# Reading a Minibinder Interface on Filamentous Hemagglutinin

The target is filamentous hemagglutinin from Gammaproteobacteria; the sequence shown may be one domain of it.

Target sequence: MSASAAEHVQEGQVWHYQTRAGEESSQLYIVQIDRHEKLGPIYHIALDGLKLRNPNIEGGLQTDLPHLPIGEAALQSSVTQLISSGAPMPDVSEGYGHWKAAFDAGEGGIFTIPVGQAVGYIEEIVNQ

Starting binder sequence: SIEEKLKKYKGRKLNLKSPGEVKKFLIEKVGFSLKEAINFLITLAAASGSPEEVLKRFIEKLEQ

The two are predicted to dock like this:
């Protein structure tokens, strides 16, 4: 992914990104961007089209991640091509609220690894 | 709110040893829905440290 592909990331955009194998139809939604004095832009994204193994749900297969907080470098290393702008966005408000509470308490964070790796890590966690 | 649900556990010895124990604790003891627990695990996974360590630190910083 070139740096120029990520330079125009804006709220309301949908992107192709470097997915896990078998999830190539997954799309990445730029739902909200927070500005942080120290961390820079914090991207609150949503993903669809996943095949995330999750034994906690009926059928065991989770197709979406409704909220994932990620840093600029990690997002730039992940996105490949803009699909659209001004798209209807998934609702991230519940996940965002949980994240904001932890972040304001000084205990939250953002992902700094590529999106596909973050999905894999989340899958690993929900299977433990 | 999740903060109010978690405040009850401030100062308690939780002995959570894995993300699976965190998930079980959130659902079975704290009363999270499945969706809430999964979303909160993502929040914990984004932070520095294991989910069980992050949860412990977060709970201890909640204001009474």
């Amino acid at each position: 992914m070139s740096a120029s592909a990520a330079e125009h990331v804006q709220e309301g955009q949908v992107w192709h990104y470097q997915t896990r194998a078998g999830e190539e139809s997954s799309q990445l939604y730029i739902v909200q961007i927070d500005r942080h004095e120290k961390l820079g832009p914090i991207y609150h994204i949503a993903l669809d089209g996943l095949k995330l193994r999750n034994p906690n749900i009926e059928g065991g297969l989770q197709t979406d991640l409704p909220h994932l907080p990620i840093g600029e470098a990690a997002l730039q290393s992940s996105v490949t091509q803009l699909i659209s702008s001004g798209a209807p966005m998934p609702d991230v408000s519940e996940g965002y609220g949980h994240w904001k509470a932890a972040f304001d308490a000084g205990e939250g964070g953002i992902f700094t690894i590529p999106v596909g790796q973050a999905v894999g890590y989340i899958e690993e966690i929900v299977n433990q | 709110s999740i903060e109010e649900k978690l405040k009850k556990y401030k100062g308690r010895k939780l002995n959570l040893k894995s993300p699976g124990e965190v998930k079980k604790f959130l659902i079975e003891k704290v009363g999270f829905s499945l969706k809430e627990a999964i979303n909160f695990l993502i929040t914990l996974a984004a932070a520095s440290g294991s989910p069980e360590e992050v949860l412990k630190r977060f709970i201890e910083k909640l204001e009474q």

Every structure and every outcome below is computed, not measured: the effects are read from predicted complexes judged at the binding interface.

## Helix 1

Problem: Glu3 sits on the binder's first helix. The first round makes the substitution Glu3Gln, which removes a negative charge while keeping nearly the same size and shape. Does the charge matter here?

Solution: Predicted binding is essentially unchanged, so the starting design stays as the best design so far. Glu3 rests against the target's Ala101, and Gln3 does the same. Alanine carries no charge, which probably explains why the charge on the binder's side chain counts for little.

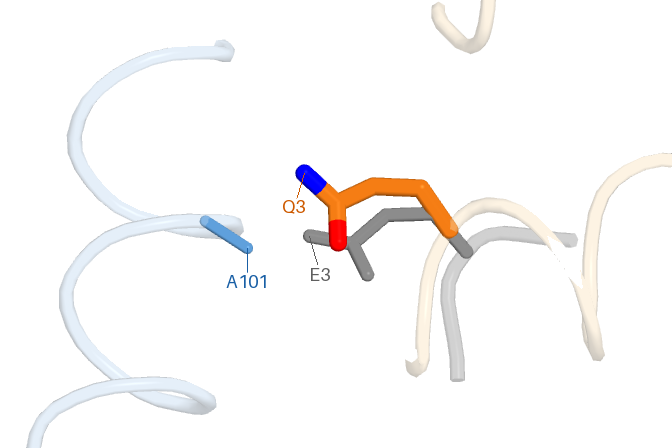
Close-up of Glu3Gln, with the old side chain in gray, the new one in orange and the target's Ala101 in blue. Throughout, dashed lines are the polar contacts of just the one model drawn; the description keeps to bonds found in a majority of the models.

## Helices 3 and 4

Problem: Two substitutions arrive together: Ala45Val on the binder's helix 3 and Pro51Trp on helix 4. Both add nonpolar bulk, the second a great deal of it. Is there room?

Solution: The pair is predicted to destabilize the complex strongly, and it is dropped. In the best design so far, Ala45 lies against the target's Tyr121, while Pro51 only grazes Tyr121 and Ile125. With both changes in place, the model no longer settles on a reliable arrangement of the two chains, so there are no new contacts to read. Added bulk may be crowding this surface, but the round cannot say which substitution is responsible.

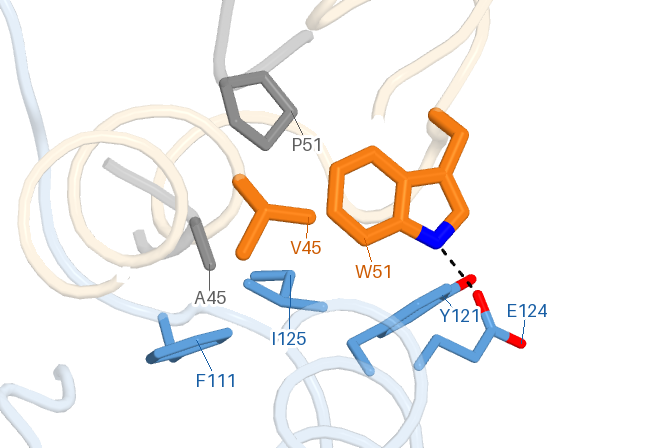
Close-up of Ala45Val and Pro51Trp near the target's Phe111, Tyr121, Glu124 and Ile125.

Problem: Lys61 is on the binder's helix 4. Lys61Asn swaps a long, positively charged side chain for a shorter, neutral, polar one. Can polarity stand in for charge?

Solution: Not fully: predicted binding is weaker, and Lys61 is retained. The lysine forms a salt bridge with the target's Glu107 and lies against it. Asn61 manages a hydrogen bond to Glu107 instead. Elsewhere, the binder's Lys35 gains contact with the target's Glu94, and Glu36 gains contact with His98, yet the result is still a loss. The likely reason is that a neutral side chain cannot replace the attraction between opposite charges.

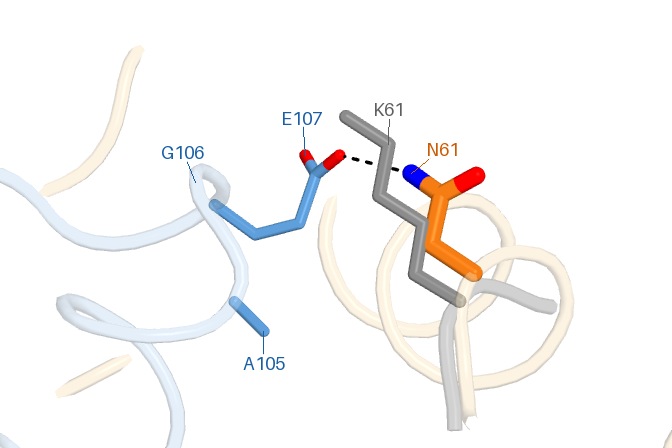
Close-up of Lys61Asn near the target's Ala105, Gly106 and Glu107.

Problem: Lys35 is on the binder's helix 3. Lys35Leu trades its positive charge for a purely nonpolar side chain. Would a greasier residue serve better?

Solution: This substitution is expected to hurt badly, and it is not carried forward. Lys35 has only a marginal contact with the target's Glu94, and with Leu35 the predicted complex loses its dependable pose. Losing a positive charge close to a negative one is a plausible cause, although so slight a contact does not account for so large an effect.

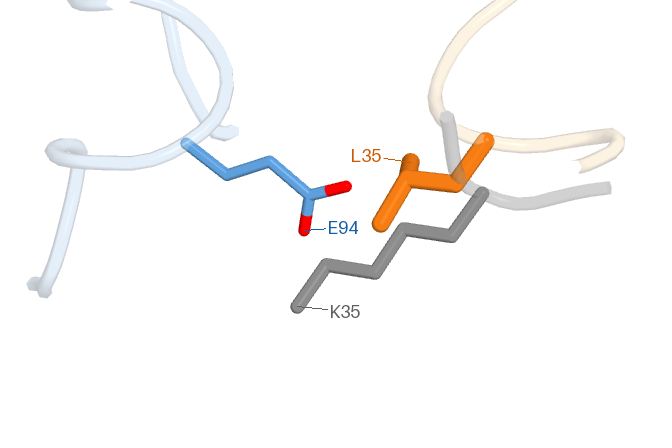
Close-up of Lys35Leu near the target's Glu94.

Problem: The same binder position is tried again from the same best design so far, now as Lys35Tyr. Tyrosine is large and aromatic but has a polar hydroxyl group. Does that make a difference?

Solution: Predicted binding is again greatly reduced, and Lys35 stays. As before, the slight contact with the target's Glu94 gives way to a complex the model cannot place with confidence. Tyrosine, like leucine, lacks lysine's positive charge, which may be what the two failures share. The contacts alone do not prove it.

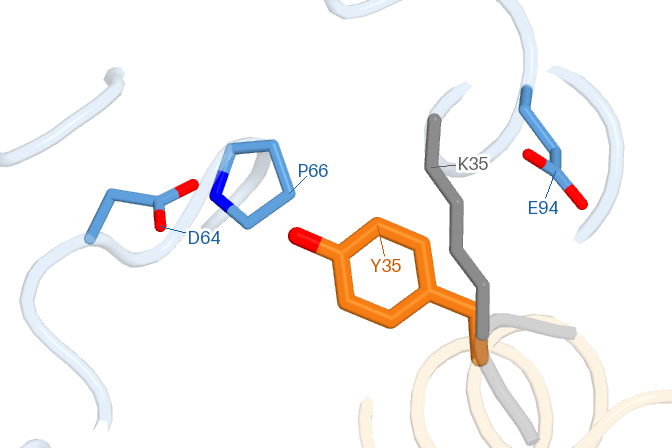
Close-up of Lys35Tyr, laid onto the earlier design's pose, near the target's Asp64, Pro66 and Glu94.

Problem: Two substitutions on the binder's helix 4 come together: Arg57Lys, which keeps a positive charge, and Lys61Glu, which reverses one. How does the complex respond?

Solution: Much weaker binding is predicted, and neither substitution is kept. Arg57 and Lys61 both form salt bridges with the target's Glu107 in the best design so far. In the double variant, no trustworthy interface remains to inspect. A glutamate facing Glu107 would be expected to repel it, but since the changes were made together, this round does not show how much each contributes.

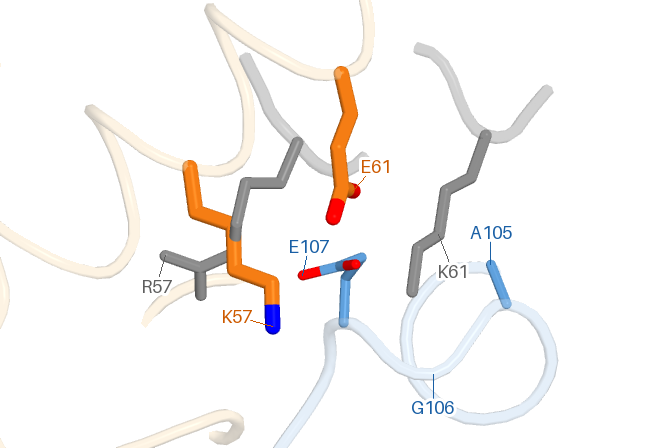
Close-up of Arg57Lys and Lys61Glu, laid onto the earlier design's pose, near the target's Ala105, Gly106 and Glu107.

## Helix 3, with helix 2 and the loop before it

Problem: Val30Ala on the binder's helix 2 is combined with Ile42Thr on helix 3. The first trims a nonpolar side chain; the second swaps a nonpolar one for a smaller side chain with a hydroxyl group. Does the interface suffer?

Solution: On the contrary, predicted binding is improved, and both substitutions enter the best design so far. Position 30 has no steady contact with the target before or after. Position 42 keeps its contact with the target's Ile122 as threonine. Meanwhile, the binder's Glu36 gains contact with His98, and Val54 gains contact with Glu107. These additions may help, but the two substitutions were never separated, so neither can claim the gain.

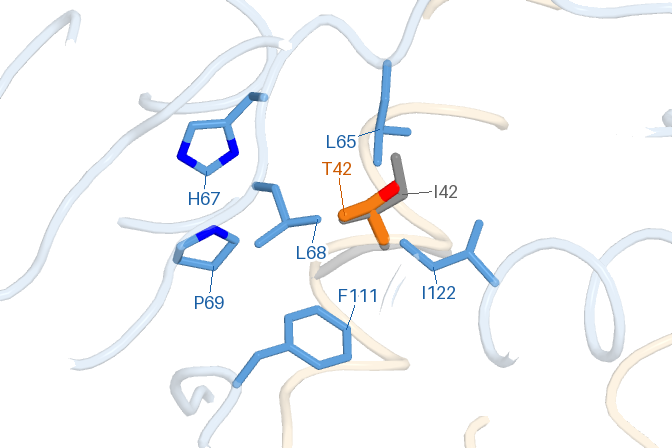
Close-up of Ile42Thr near the target's Leu65, His67, Leu68, Pro69, Phe111 and Ile122.

Problem: Glu36 is on the binder's helix 3. Glu36Leu replaces a negative charge with a nonpolar side chain. Is the charge worth keeping?

Solution: Predicted binding is reduced, and Glu36 remains. The glutamate touches the target's His98 but also lies close to Glu94, a like charge. Leu36 removes that repulsion and still touches His98. However, three neighboring interactions vanish: Asn39 with Gly95, Thr42 with Ile122, and the hydrogen bond from Thr43 to the backbone of Trp99. Those losses probably outweigh the relief from repulsion.

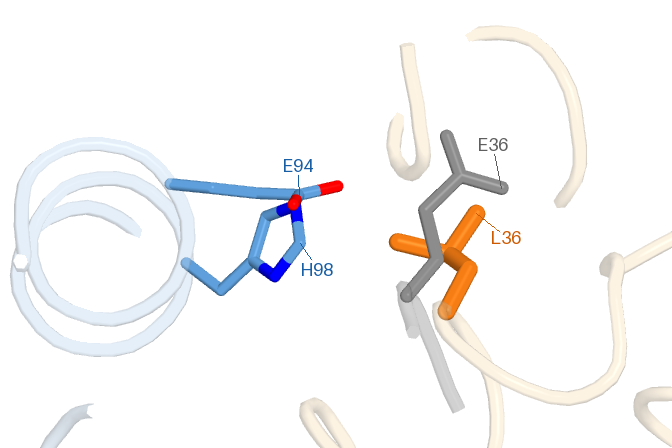
Close-up of Glu36Leu near the target's Glu94 and His98.

Problem: Ala46, on the binder's helix 3, has one of the smallest side chains. Ala46Trp puts the largest in its place. Can the interface absorb it?

Solution: The substitution is predicted to destabilize the complex severely, and alanine is retained. Ala46 fits against the target's Ile110 and Phe111. Tryptophan is also nonpolar, but with it the modelled partners have no convincing arrangement. Size is the probable culprit: a snug place for alanine need not have space for a large aromatic ring system.

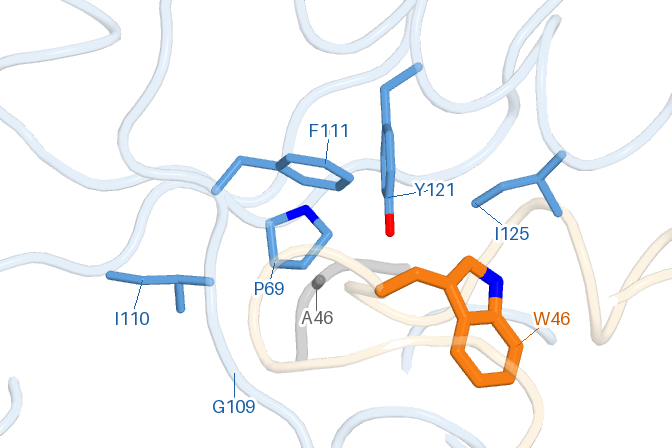
Close-up of Ala46Trp near the target's Pro69, Gly109, Ile110, Phe111, Tyr121 and Ile125.

Problem: Leu16 lies in the loop before the binder's helix 2. Leu16Phe exchanges one nonpolar side chain for a larger, aromatic one. Does it affect binding?

Solution: Yes, stronger binding is predicted, and Phe16 joins the best design so far. Yet neither leucine nor phenylalanine has a steady contact with the target here. Any benefit is therefore presumably indirect, perhaps through the binder's own packing, but the contacts do not explain it.

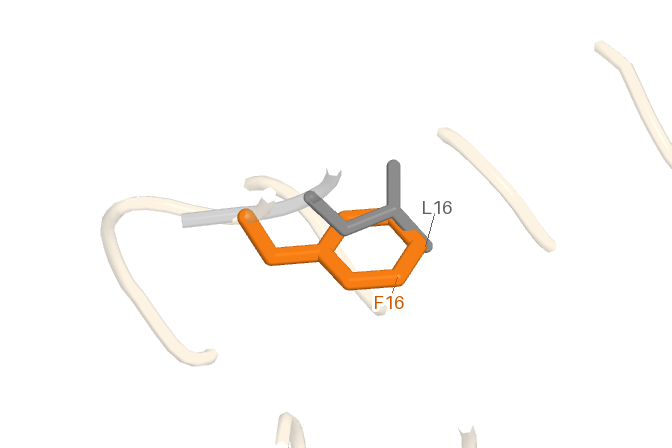
Close-up of Leu16Phe, with no target residue near enough to be drawn.

## Helix 2 across to helix 4

Problem: Lys23 is on the binder's helix 2. Lys23Arg keeps the positive charge but changes the group that carries it. Is one preferred?

Solution: No preference appears: predicted binding is about the same, and lysine stays. Lys23 hydrogen-bonds to the target's Asn56 and to the backbone of Val126, and touches both residues. Arg23 reproduces every one of these interactions. Both side chains are long, positively charged and able to hydrogen-bond, which fits the lack of change.

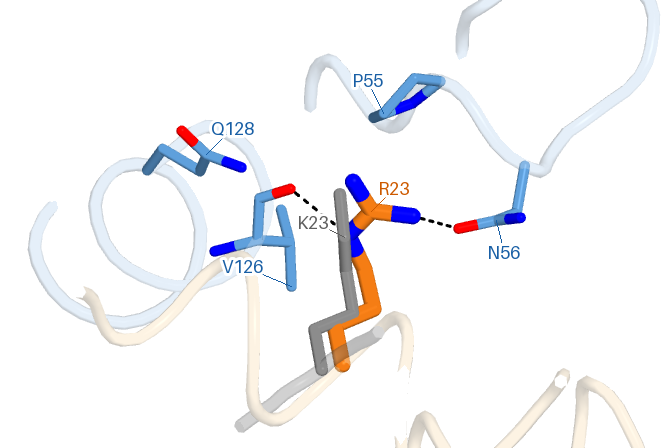
Close-up of Lys23Arg near the target's Pro55, Asn56, Val126 and Gln128.

Problem: Thr43 is on the binder's helix 3. Thr43Asn substitutes another small polar residue, one that can also form hydrogen bonds. Is that similarity enough?

Solution: It is not; predicted binding is far weaker, and threonine is kept. Thr43 uses its side chain to hydrogen-bond to the backbone of the target's Trp99 and also rests against that residue. With Asn43, no reliable pose emerges. Asparagine lacks threonine's methyl group and differs in shape, so the capacity for hydrogen bonding alone is apparently insufficient.

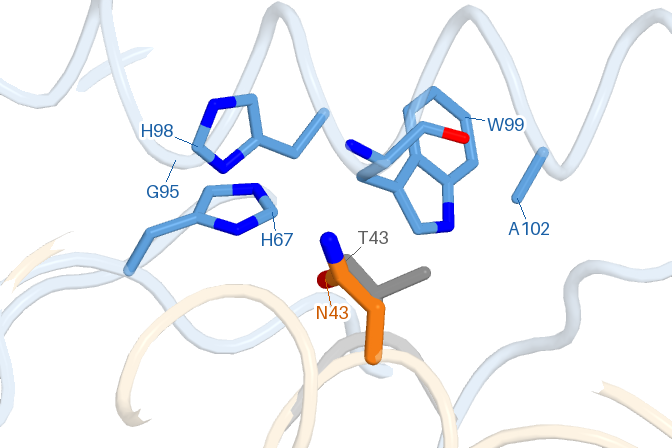
Close-up of Thr43Asn near the target's His67, Gly95, His98, Trp99 and Ala102.

Problem: Pro51, on the binder's helix 4, is replaced on its own this time, by isoleucine: Pro51Ile. Will a moderately larger nonpolar side chain do?

Solution: It does equally well, with predicted binding unchanged, so proline stays by default. Both residues contact the target's Ile125, a nonpolar match in either case. Around them, the binder's Leu41 gains contact with Ile125, while Lys23 trades its interactions with Asn56 for a hydrogen bond to the backbone of Gln128. These shifts seem to balance.

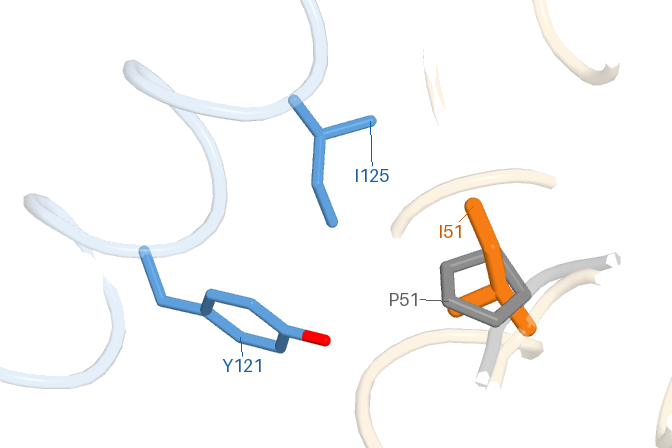
Close-up of Pro51Ile near the target's Tyr121 and Ile125.

Problem: Lys61Glu, seen earlier alongside a change at Arg57, is now made alone in the best design so far. What does reversing this one charge do?

Solution: It is expected to hurt greatly, and Lys61 is retained. The lysine forms a salt bridge with the target's Glu107, hydrogen-bonds to the backbone of Ala105 and touches both residues. Glu61 keeps no steady target contact, most likely because its negative charge is repelled by Glu107. The damage also spreads: Lys35 loses a salt bridge with Glu94, Glu36 its contact with His98, and Phe58 its contact with Ala105.

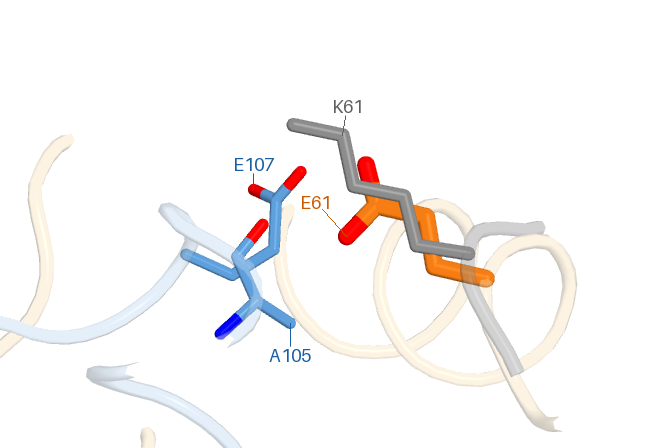
Close-up of Lys61Glu near the target's Ala105 and Glu107.

Problem: Helix 2 of the binder is revisited with Lys23Pro. Proline has no charge and no side-chain group for hydrogen bonding. What becomes of this edge?

Solution: Predicted binding is improved, and Pro23 enters the best design so far. The lysine's hydrogen bonds to Asn56 and the Val126 backbone disappear, leaving only faint contact with those target residues. In exchange, the binder's Ser18 contacts Gln128 and hydrogen-bonds to its backbone, and Gly20 forms a backbone-to-backbone hydrogen bond with Ile125. These new interactions may explain the gain, even though Lys35 loses its salt bridge with Glu94 and Phe58 its contacts with Ala105 and Glu107.

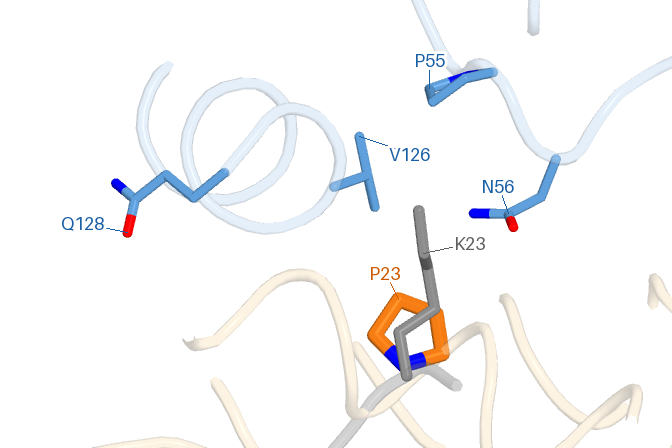
Close-up of Lys23Pro near the target's Pro55, Asn56, Val126 and Gln128.

## Helices 1 to 3, around Asn56, His98 and Glu94

Problem: Ile27 is on the binder's helix 2. Ile27Met exchanges a branched nonpolar side chain for a longer, more flexible one. Does shape matter here?

Solution: Apparently little, since predicted binding holds steady; isoleucine stays. Either residue rests against the target's Asn56. The two are similarly nonpolar, which is probably why the exchange is neutral.

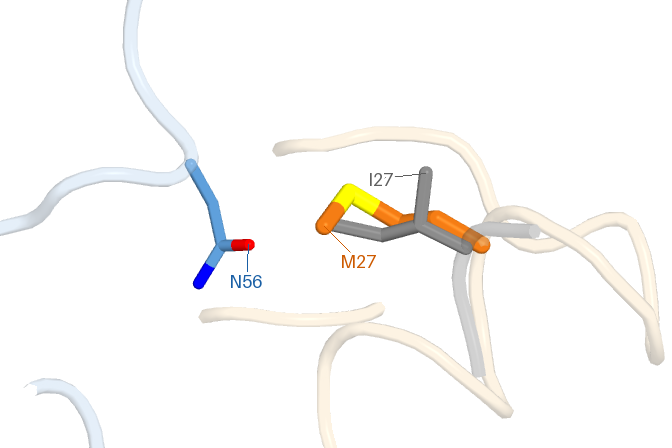
Close-up of Ile27Met near the target's Asn56.

Problem: Glu3Ala on the binder's helix 1 is paired with Phe40Leu on helix 3. One side chain loses its charge and most of its length, the other its aromatic ring. Are these features needed?

Solution: The pair leaves predicted binding unchanged and is not adopted. Glu3 barely reaches the target's Ala101, and Ala3 has no steady contact. Phe40 lies against His98; Leu40 does too, and its backbone adds a hydrogen bond to that residue. Lys35 also gains contact with Pro66, and Asn39 with His98. A nonpolar side chain at position 40 may be sufficient without the ring, though the paired test cannot exclude offsetting effects.

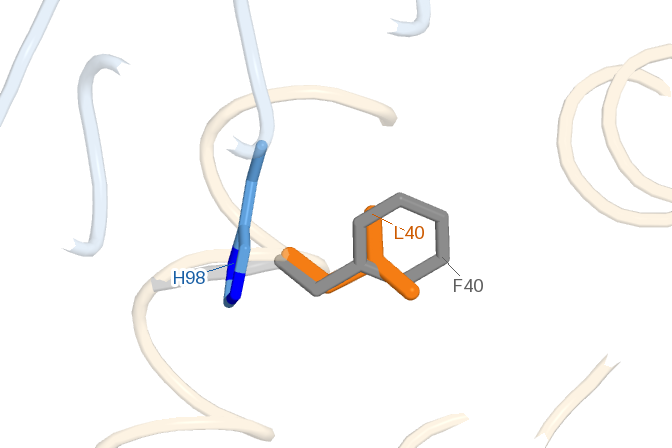
Close-up of Phe40Leu near the target's His98.

Problem: Position 36 on the binder's helix 3 returns with Glu36Ser, which replaces the negative charge with a small polar side chain. How does this compare with keeping glutamate?

Solution: The two are predicted to bind about equally well, and glutamate is kept. Glu36 touches His98 but sits near the like charge of the target's Glu94. Ser36 hydrogen-bonds to Glu94 instead and gives up the His98 contact, a trade that may roughly cancel. Nearby, Phe40 gains a backbone hydrogen bond to His98, and Phe58 gains contact with Ala105 while Lys61 loses it.

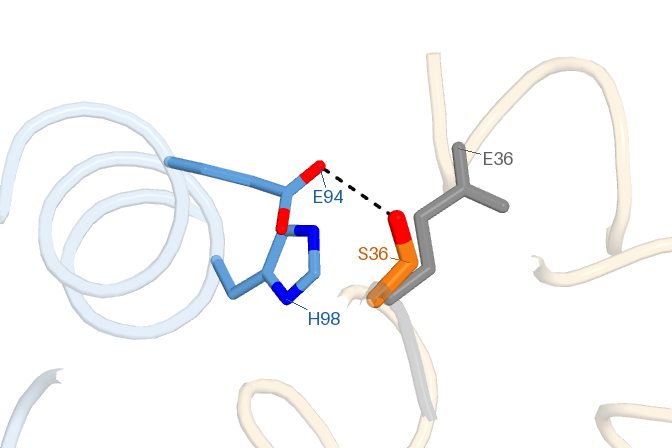
Close-up of Glu36Ser near the target's Glu94 and His98.

## The whole interface

The overall best design carries Leu16Phe, Lys23Pro, Val30Ala and Ile42Thr. Its predicted binding is much stronger than that of the starting design.

Final binder sequence: SIEEKLKKYKGRKLNFKSPGEVPKFLIEKAGFSLKEAINFLTTLAAASGSPEEVLKRFIEKLEQ

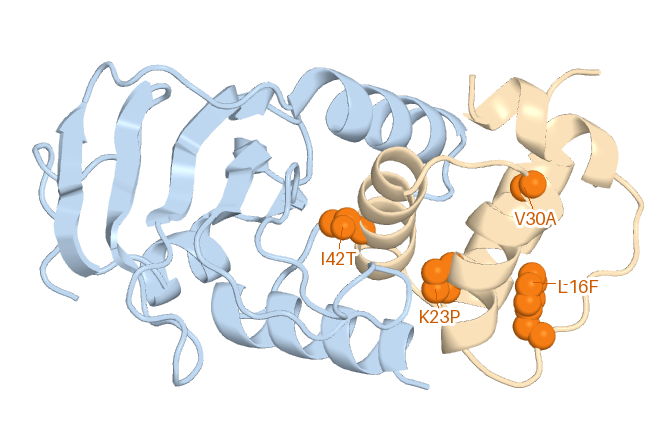
The whole final complex, with the target in pale blue, the binder in pale orange and the side chains that differ from the start as orange spheres.

## What this target wants from a binder

The predictions favor a positive charge on helix 4 facing the target's Glu107. At position 61, neutral asparagine is weaker than lysine, and glutamate is far worse. Arg57 also forms a salt bridge there, but it was never tested alone.

On helix 3, they favor a small residue at position 46, against Ile110 and Phe111, and threonine at position 43, beside Trp99. Lysine is the safe choice at position 35, although its contact with Glu94 comes and goes. Position 36 accepts glutamate or serine but not leucine, so a polar residue looks preferable.

Nonpolar side chains suit position 27, near Asn56, and position 51, near Ile125; leucine also seems acceptable in place of phenylalanine at position 40, near His98. Position 3 is tolerant.

On helix 2, proline at position 23 is favored over lysine, perhaps because Ser18 and Gly20 then engage Gln128 and Ile125. Phenylalanine at position 16 helps for reasons the contacts do not show, and the benefit of Val30Ala with Ile42Thr belongs to the pair.

What to avoid is negative charge facing Glu107, tryptophan at position 46, and loss of the lysine at position 35. Tryptophan at position 51 is also suspect, though it was tried only together with Ala45Val.